Editing a minibinder against Thermogladius phosphoribosyltransferase

The target was a phosphoribosyltransferase from Thermogladius: MVDKTSLKYVTWDEIHKALAVLSRRVKETFKPDILVAIAKGGYIPARILSDFLNVGEIGFVEIKFYKEIGKTRERPVVYQFSLRNIEGVNALLVDDVVDSGRTLQTATNLLSNFGAKEIRSLAIYVKKWSPVLPDYYWEVSDKWIVFPWEICETAREVGGGNLPPEVGVVEHCY

The starting minibinder was: MTVEELKRAARKYAEERTVRSFSELFEAGREVEKTDPEGYEEFLDYQEELFEENGIDFLSPGYD

Structure prediction before any mutation:
Amino acid sequence: MVDKTSLKYVTWDEIHKALAVLSRRVKETFKPDILVAIAKGGYIPARILSDFLNVGEIGFVEIKFYKEIGKTRERPVVYQFSLRNIEGVNALLVDDVVDSGRTLQTATNLLSNFGAKEIRSLAIYVKKWSPVLPDYYWEVSDKWIVFPWEICETAREVGGGNLPPEVGVVEHCY
Amino acid sequence: MTVEELKRAARKYAEERTVRSFSELFEAGREVEKTDPEGYEEFLDYQEELFEENGIDFLSPGYD
Repeated sequence: MVDKTSLKYVTWDEIHKALAVLSRRVKETFKPDILVAIAKGGYIPARILSDFLNVGEIGFVEIKFYKEIGKTRERPVVYQFSLRNIEGVNALLVDDVVDSGRTLQTATNLLSNFGAKEIRSLAIYVKKWSPVLPDYYWEVSDKWIVFPWEICETAREVGGGNLPPEVGVVEHCY
Repeated sequence: MTVEELKRAARKYAEERTVRSFSELFEAGREVEKTDPEGYEEFLDYQEELFEENGIDFLSPGYD
């Protein structure tokens, strides 16, 4: 049973404001040629950042981890991706949350293997137990972040009654 | 598409390290997974060893 106090709902307005601030930090220190969304959580943040940063090219990579039978190890597999040639370009990896850092590390290695000139990373939230920090982040948290683009997914997992009442759209999930 | 052709695509990517060679590997993998899922599972072990040998590390040490 999910403890309701362990959830943190974030509104569209809060996300938009956080990304506006993050875009300024990026502009001050980095000039990305392409944004690469870590799917699926990075899609919407990357789209918003492309506007703030005036970066029209967005690629994506979706990485899944599979457990091998009889082992605790997980194998990363690129499940989907779309990306142009990035040899010699600056890339900004974008995700919504960095939890264990494994996806971020895998995506970084992939882009490095493709010959990117410089790779930096951005996430809105970083879990306090994460062993890695993205280059740009808004807030460190120990809560389950409920993003406005995943209301129904969360409702199905934790039960709609366990979401904060201000969410207001859960009836559309059923 | 055969598992041997898929292995060849993986070796090409390991040598070239381009988005194009990776895309070819990805598309070949999807085809083999559909037509020969057991061969695809064995291929994943082959790919992991090949990538490790060539310094193409999708997962850091401590991947256990």

All structures and binding outcomes described here are computational predictions, and none has been measured.

1. The binder edit Glu48→Gln ranked about level with the starting design, which remained the reference. In helix 3, Glu48 had formed a salt bridge with target Arg75 while sitting close to the like charge of target Glu68. Neutral glutamine only grazed both residues, so the loss of an attraction may have been offset by relief from a repulsion.

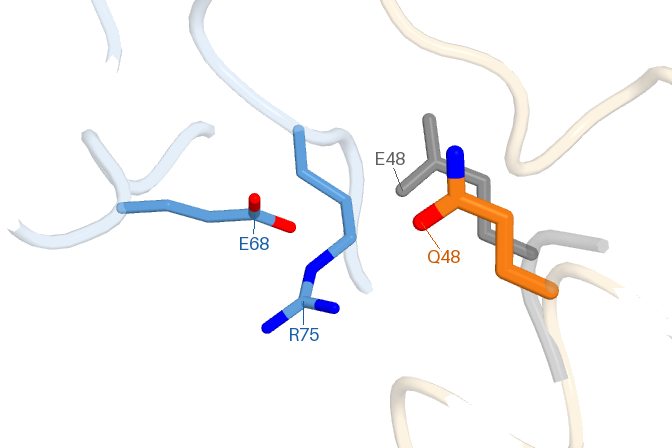
Glu48→Gln, with the old side chain in gray, the new one in orange, and target Glu68 and Arg75 in blue. Each close-up shows one of several predicted models, with close polar atoms joined by dashes; only those that persist from model to model count as bonds in the text.

2. Phe26→Leu + Tyr63→Phe was predicted to boost binding greatly and became the reference. In helix 2, Phe26 had rested against target Tyr79, Gln80 and Phe81, whereas leucine met Val78 and Phe81. Binder loop position 63, previously without a steady partner, now lay against target Gly101, Arg102, Gln105 and Pro131. The whole binder shifted, and its Tyr13 gained a hydrogen bond to target Asn113. A smaller residue at 26 may have let the helix settle better, though this mutant could not separate the two edits.

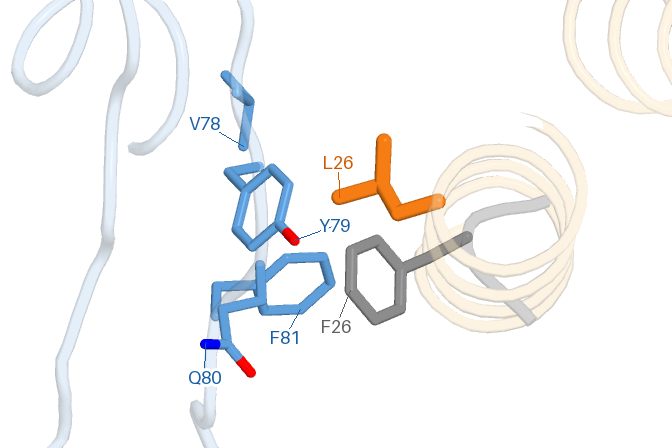
Phe26→Leu beside target Val78, Tyr79, Gln80 and Phe81.

3. Phe63→Val left predicted binding essentially unchanged and was not kept. The short valine held none of the ring's contacts with target Gly101, Arg102, Gln105 and Pro131. That patch apparently contributed little, which pointed to Leu26 as the likelier source of the previous gain.

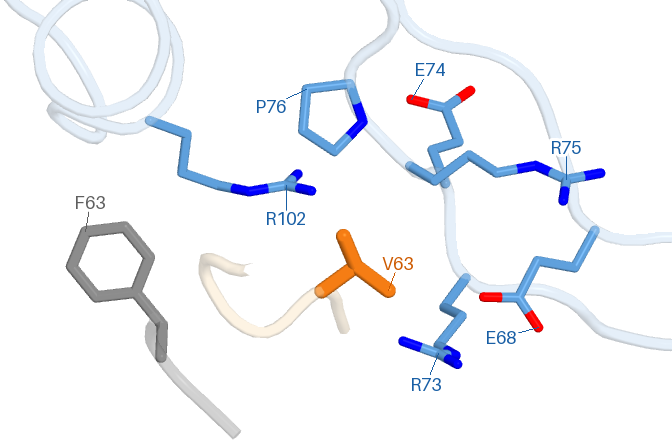
Phe63→Val, with the old binder overlaid on the new pose and target residues including Arg73, Arg75 and Arg102.

4. Tyr40→Phe + Asp64→Ser ranked far lower than the reference. Either ring at position 40, in helix 3, leaned on target Tyr66, but serine at the binder's tip gave up the salt bridge from Asp64 to target Arg73. Losing that charge pair was a plausible cause, although the missing hydroxyl of Tyr40 could also have mattered.

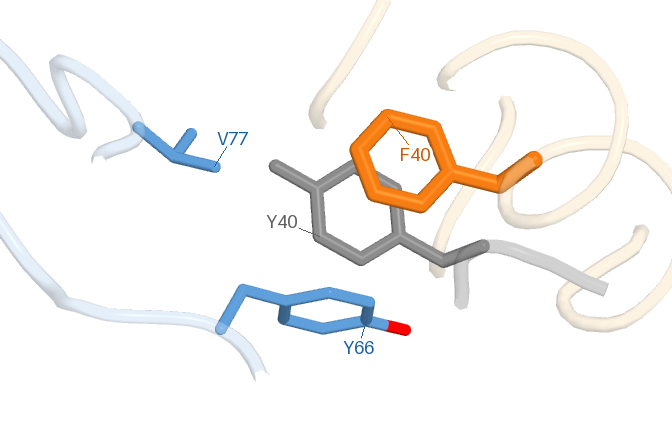
Tyr40→Phe near target Tyr66 and Val77.

5. The mutant Glu33→Thr + Phe58→Leu was a poorer predicted binder. Glu33, in helix 2, had lain against target Tyr66 and hydrogen-bonded to it, while threonine scarcely reached it. In the binder's loop, Leu58 still touched target Leu110 and Asn113 but lost the packing and backbone hydrogen bond with Asn109. Binder Tyr13 also lost its bond to target Asn113. Either shortened side chain could have been responsible.

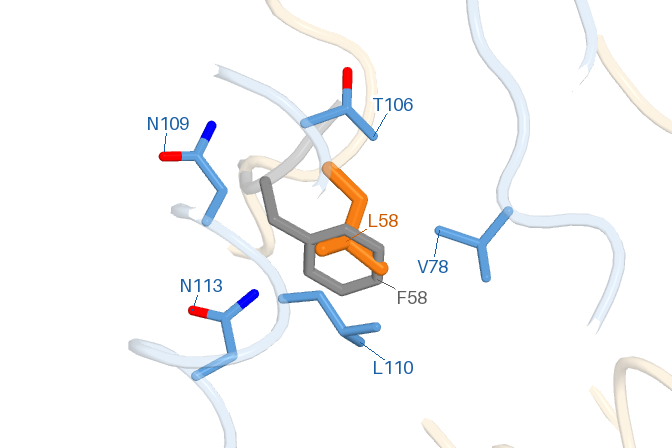
Phe58→Leu with target Val78, Thr106, Asn109, Leu110 and Asn113.

6. Asp45→Glu + Phe58→Tyr underperformed in silico. In helix 3, the longer Glu45 preserved the salt bridge to target Arg75 but brought its charge near target Glu68. Tyr58 lay against target Val78 and Asn109, giving up Leu110, Asn113 and the backbone hydrogen bond to Asn109. Charge repulsion and a displaced ring were both reasonable explanations.

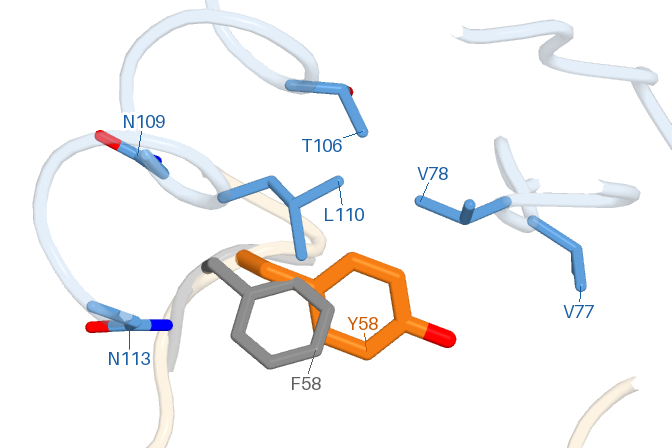
Phe58→Tyr among target residues including Val78, Asn109, Leu110 and Asn113.

7. With Phe22→Tyr, the design was expected to be a stronger binder, and it became the reference. Both versions of this helix 2 ring nestled against target Val78, Phe81, Leu110 and Phe114, so the contacts did not explain the gain. Tyrosine retained the broad aromatic face that suits such a hydrophobic patch, but no partner was evident for its hydroxyl.

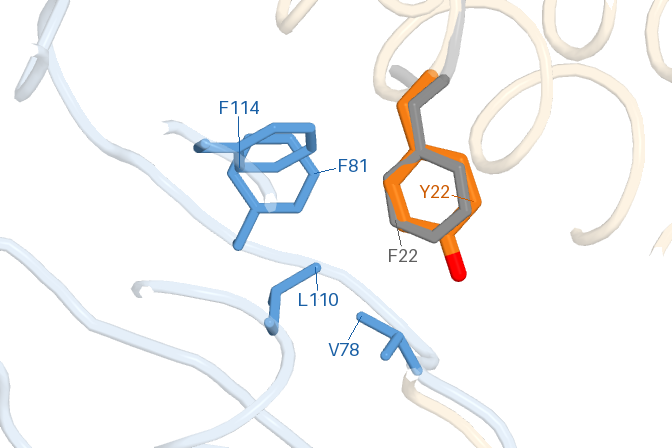
Phe22→Tyr against target Val78, Phe81, Leu110 and Phe114.

8. Ser23→Ala + Glu33→Leu, both in helix 2, ranked far lower. In the reference, Ser23 had only brushed target Phe81, while Glu33 hydrogen-bonded to target Tyr66. The mutant could not be placed reliably on the target, leaving its contacts unknown. Leucine's side chain cannot make that hydrogen bond, which cast suspicion on position 33 without clearing position 23.

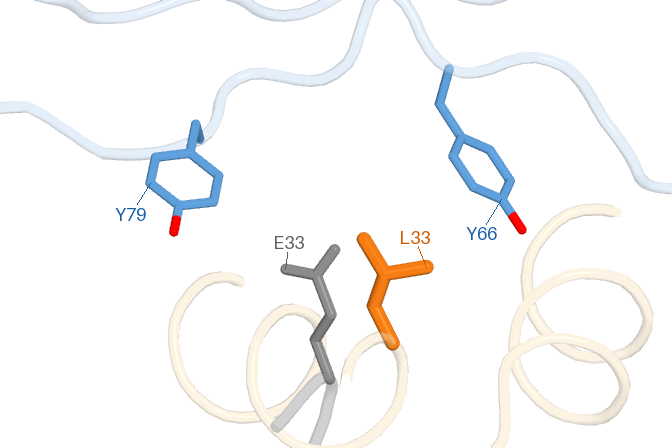
Glu33→Leu with target Tyr66 and Tyr79.

9. Arg30→Gly + Phe58→Gln was predicted to diminish binding sharply. Arg30, in helix 2, had lain along target Tyr79 and hydrogen-bonded to its backbone. Glycine did neither, and it also tends to destabilize helices. Gln58 made a backbone hydrogen bond to target Asn109 but lacked the ring's packing against Asn109, Leu110 and Asn113. Binder Glu33 and Tyr40 also let go of target Tyr66, suggesting a wider loosening.

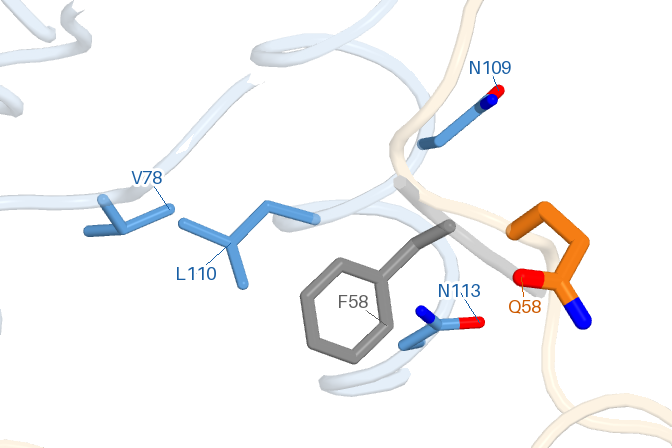
Phe58→Gln beside target Val78, Asn109, Leu110 and Asn113.

10. Tyr22→Leu + Leu26→Ile was expected to be a weaker binder than the reference. Leu22 still reached target Phe81 and Phe114 but no longer Val78 or Leu110, while Ile26 added target Tyr79 to its position's contacts. Thinner coverage of the hydrophobic patch may have outweighed that addition, though isoleucine's different branching could have contributed too.

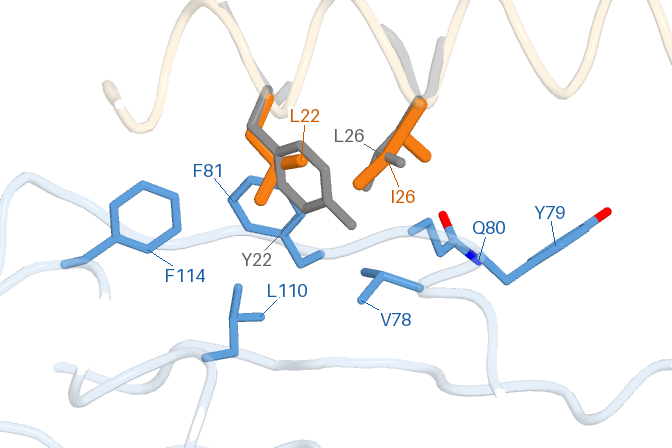
Tyr22→Leu + Leu26→Ile facing target residues including Val78, Tyr79, Phe81, Leu110 and Phe114.

11. Glu33→Lys gave a far poorer predicted binder. Lysine found no steady partner, so the hydrogen bond and packing with target Tyr66 disappeared. Binder Tyr40 also came away from that tyrosine, and binder Arg30 stopped packing against target Tyr79. This single edit suggested that the site favors a hydrogen-bond acceptor with glutamate's reach, consistent with the threonine and leucine mutants.

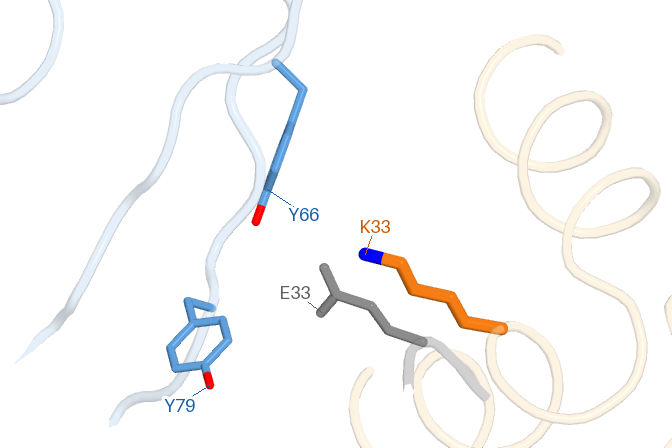
Glu33→Lys near target Tyr66 and Tyr79.

12. Glu48→Asp + Gly62→Ser made no appreciable difference in silico, and the reference stood. Aspartate reproduced both the salt bridge to target Arg75 and the proximity to target Glu68. In the binder's loop, Ser62 lost only a glancing touch on target Gln105. New contacts from binder Glu33 to target Tyr79 and from binder Asp45 to target Ile69 brought no net benefit.

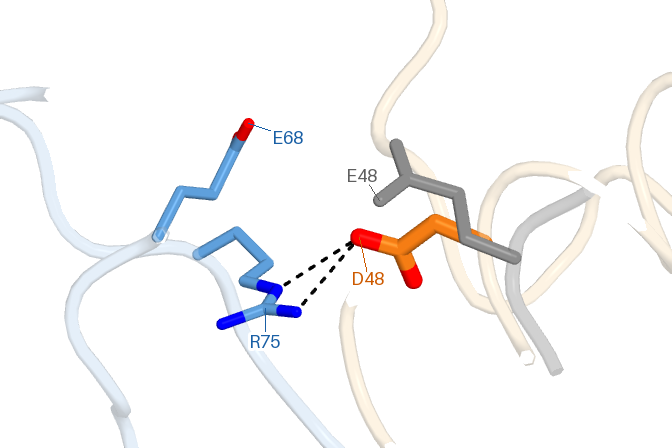
Glu48→Asp with target Glu68 and Arg75.

13. Asp45→Thr ranked alongside the reference and was not carried forward. The salt bridge to target Arg75 became a hydrogen bond to the same residue. A neutral polar partner therefore seemed sufficient here, perhaps because binder Glu48 still offered a negative charge nearby.

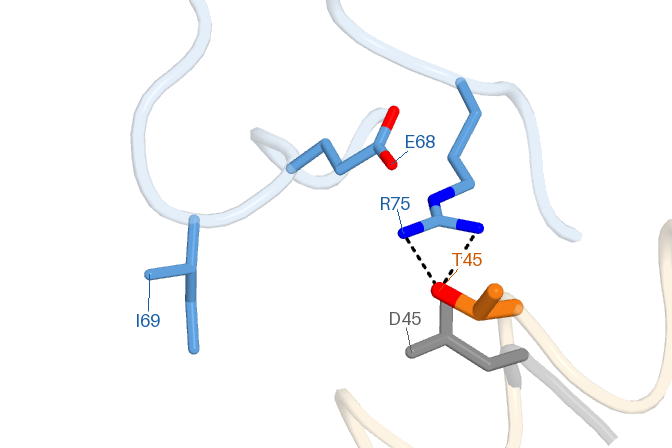
Asp45→Thr beside target Glu68, Ile69 and Arg75.

14. Glu41→Leu + Leu44→Glu, both in helix 3, underperformed by a wide margin in silico. Position 41 had little contact to lose, but Leu44 had been tucked against target Tyr66, Arg75 and Val77. Glutamate abandoned that packing and placed a negative charge near target Glu68, while binder Glu33 lost its hold on target Tyr66. Position 44 looked the likelier cause, although it was not edited alone here.

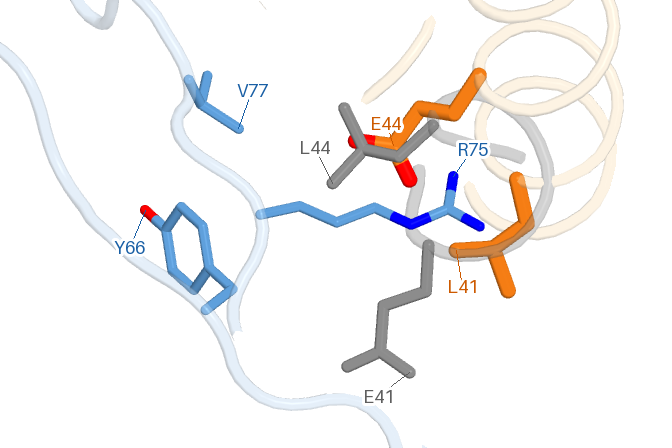
Glu41→Leu + Leu44→Glu with target Tyr66, Arg75 and Val77.

15. Leu26→Thr + Phe63→Tyr ranked higher and became the reference. The smaller threonine kept leucine's contacts with target Val78 and Phe81, and nearby binder Arg30 gained packing against target Gln80. Position 63, restored to its original tyrosine, retained only target Gln105 from its broader patch, again suggesting that extensive contact there was dispensable. Neither edit could be credited alone.

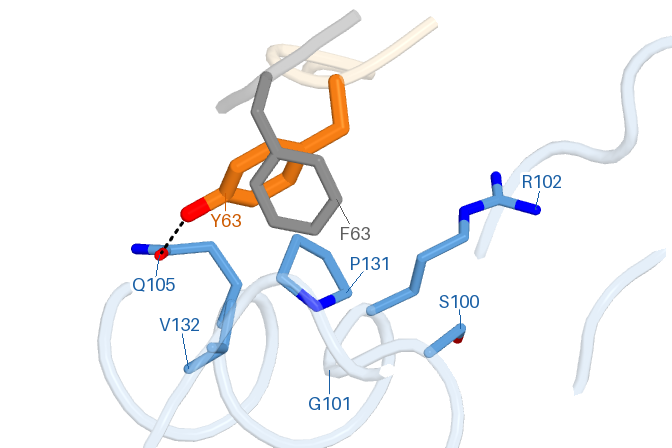
Phe63→Tyr among target residues including Gly101, Arg102, Gln105, Pro131 and Val132.

16. Leu59→Phe was predicted to diminish binding greatly. This loop leucine had touched target Pro76, and phenylalanine extended the contact to Val77, Val78 and Thr106. The added contacts did not account for the drop. One possibility was that the larger, stiffer ring fitted awkwardly between the loop and the target's strand.

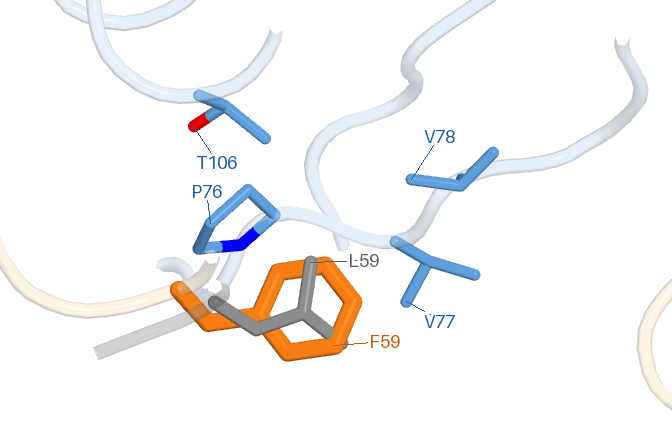
Leu59→Phe against target Pro76, Val77, Val78 and Thr106.

17. The mutant Glu33→Phe + Glu48→Asp was expected to be a much weaker binder. In the reference, Glu33 had hydrogen-bonded to target Tyr66, and Glu48 had formed salt bridges with target Arg73 and Arg75. No dependable arrangement of the mutant complex emerged. Asp48 had been tolerated in mutant 12, so replacing the acceptor at 33 with a bulky ring was the more probable cause, though the reference had since changed.

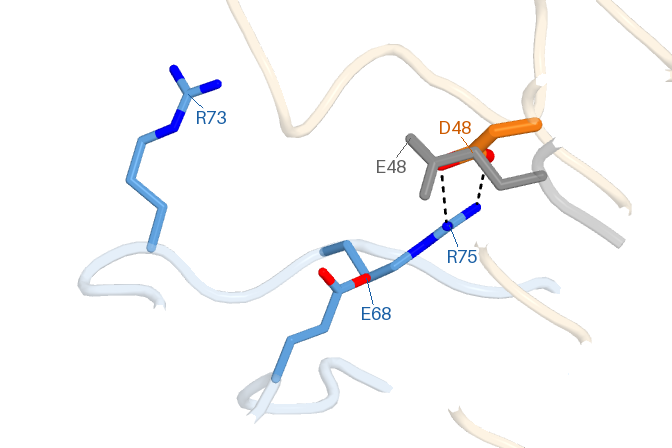
Glu48→Asp near target Glu68, Arg73 and Arg75.

18. Leu44→His ranked lower than the reference. Histidine preserved the packing against target Tyr66 and Val77 and the backbone hydrogen bond to Arg75, and also leaned on that arginine. Binder Glu33 stopped packing against target Tyr66 and gained a hydrogen bond to target Tyr79. These contacts offered no clear explanation, but a preference for a nonpolar residue at 44 would fit both histidine and glutamate.

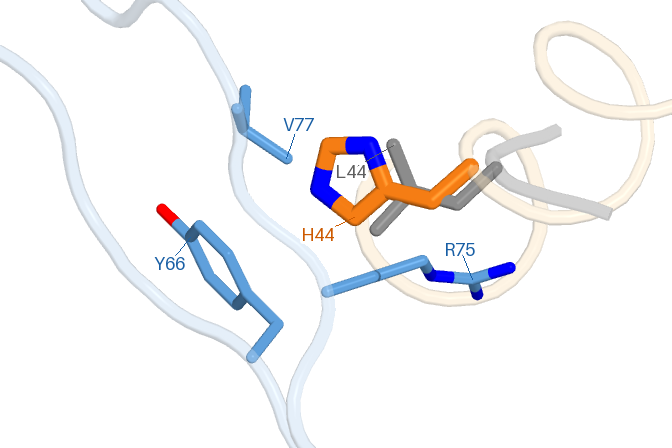
Leu44→His beside target Tyr66, Arg75 and Val77.

The best design overall was mutant 15: MTVEELKRAARKYAEERTVRSYSELTEAGREVEKTDPEGYEEFLDYQEELFEENGIDFLSPGYD

It ranked far higher than the starting design, and its interface was predicted with confidence. Its path ran through mutants 2 and 7, but because position 63 returned to tyrosine, the net difference was just Phe22→Tyr + Phe26→Thr.

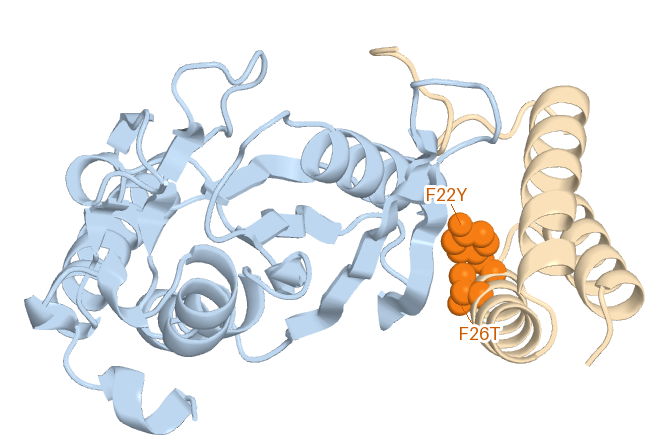
The final complex, with the target in pale blue, the binder in pale orange, and the side chains that differ from the start as orange spheres.

Against this target, the predictions favored an aromatic residue at binder position 22, preferably tyrosine, covering the hydrophobic patch of target Val78, Phe81, Leu110 and Phe114. Beside it, the higher-ranked designs carried something smaller than phenylalanine at 26, either leucine or threonine, although both arrived with an edit at 63. Around target Tyr66, the predictions favored glutamate at binder position 33 for its hydrogen bond and nonpolar leucine at 44. Every mutant that replaced Glu33 ranked lower.

Paired edits gave less direct support for keeping binder Arg30 against target Tyr79, binder Phe58 against target Asn109, Leu110 and Asn113, and binder Asp64 near target Arg73. Binder positions 45 and 48, facing target Arg75, each accepted a neutral polar residue, and position 63 tolerated the loss of its ring. The predictions argued against enlarging binder Leu59 to phenylalanine and, more tentatively, against bringing further negative charge near target Glu68. Overall, they favored preserving the hydrophobic patch and the contacts around target Tyr66 over simply touching more of the target.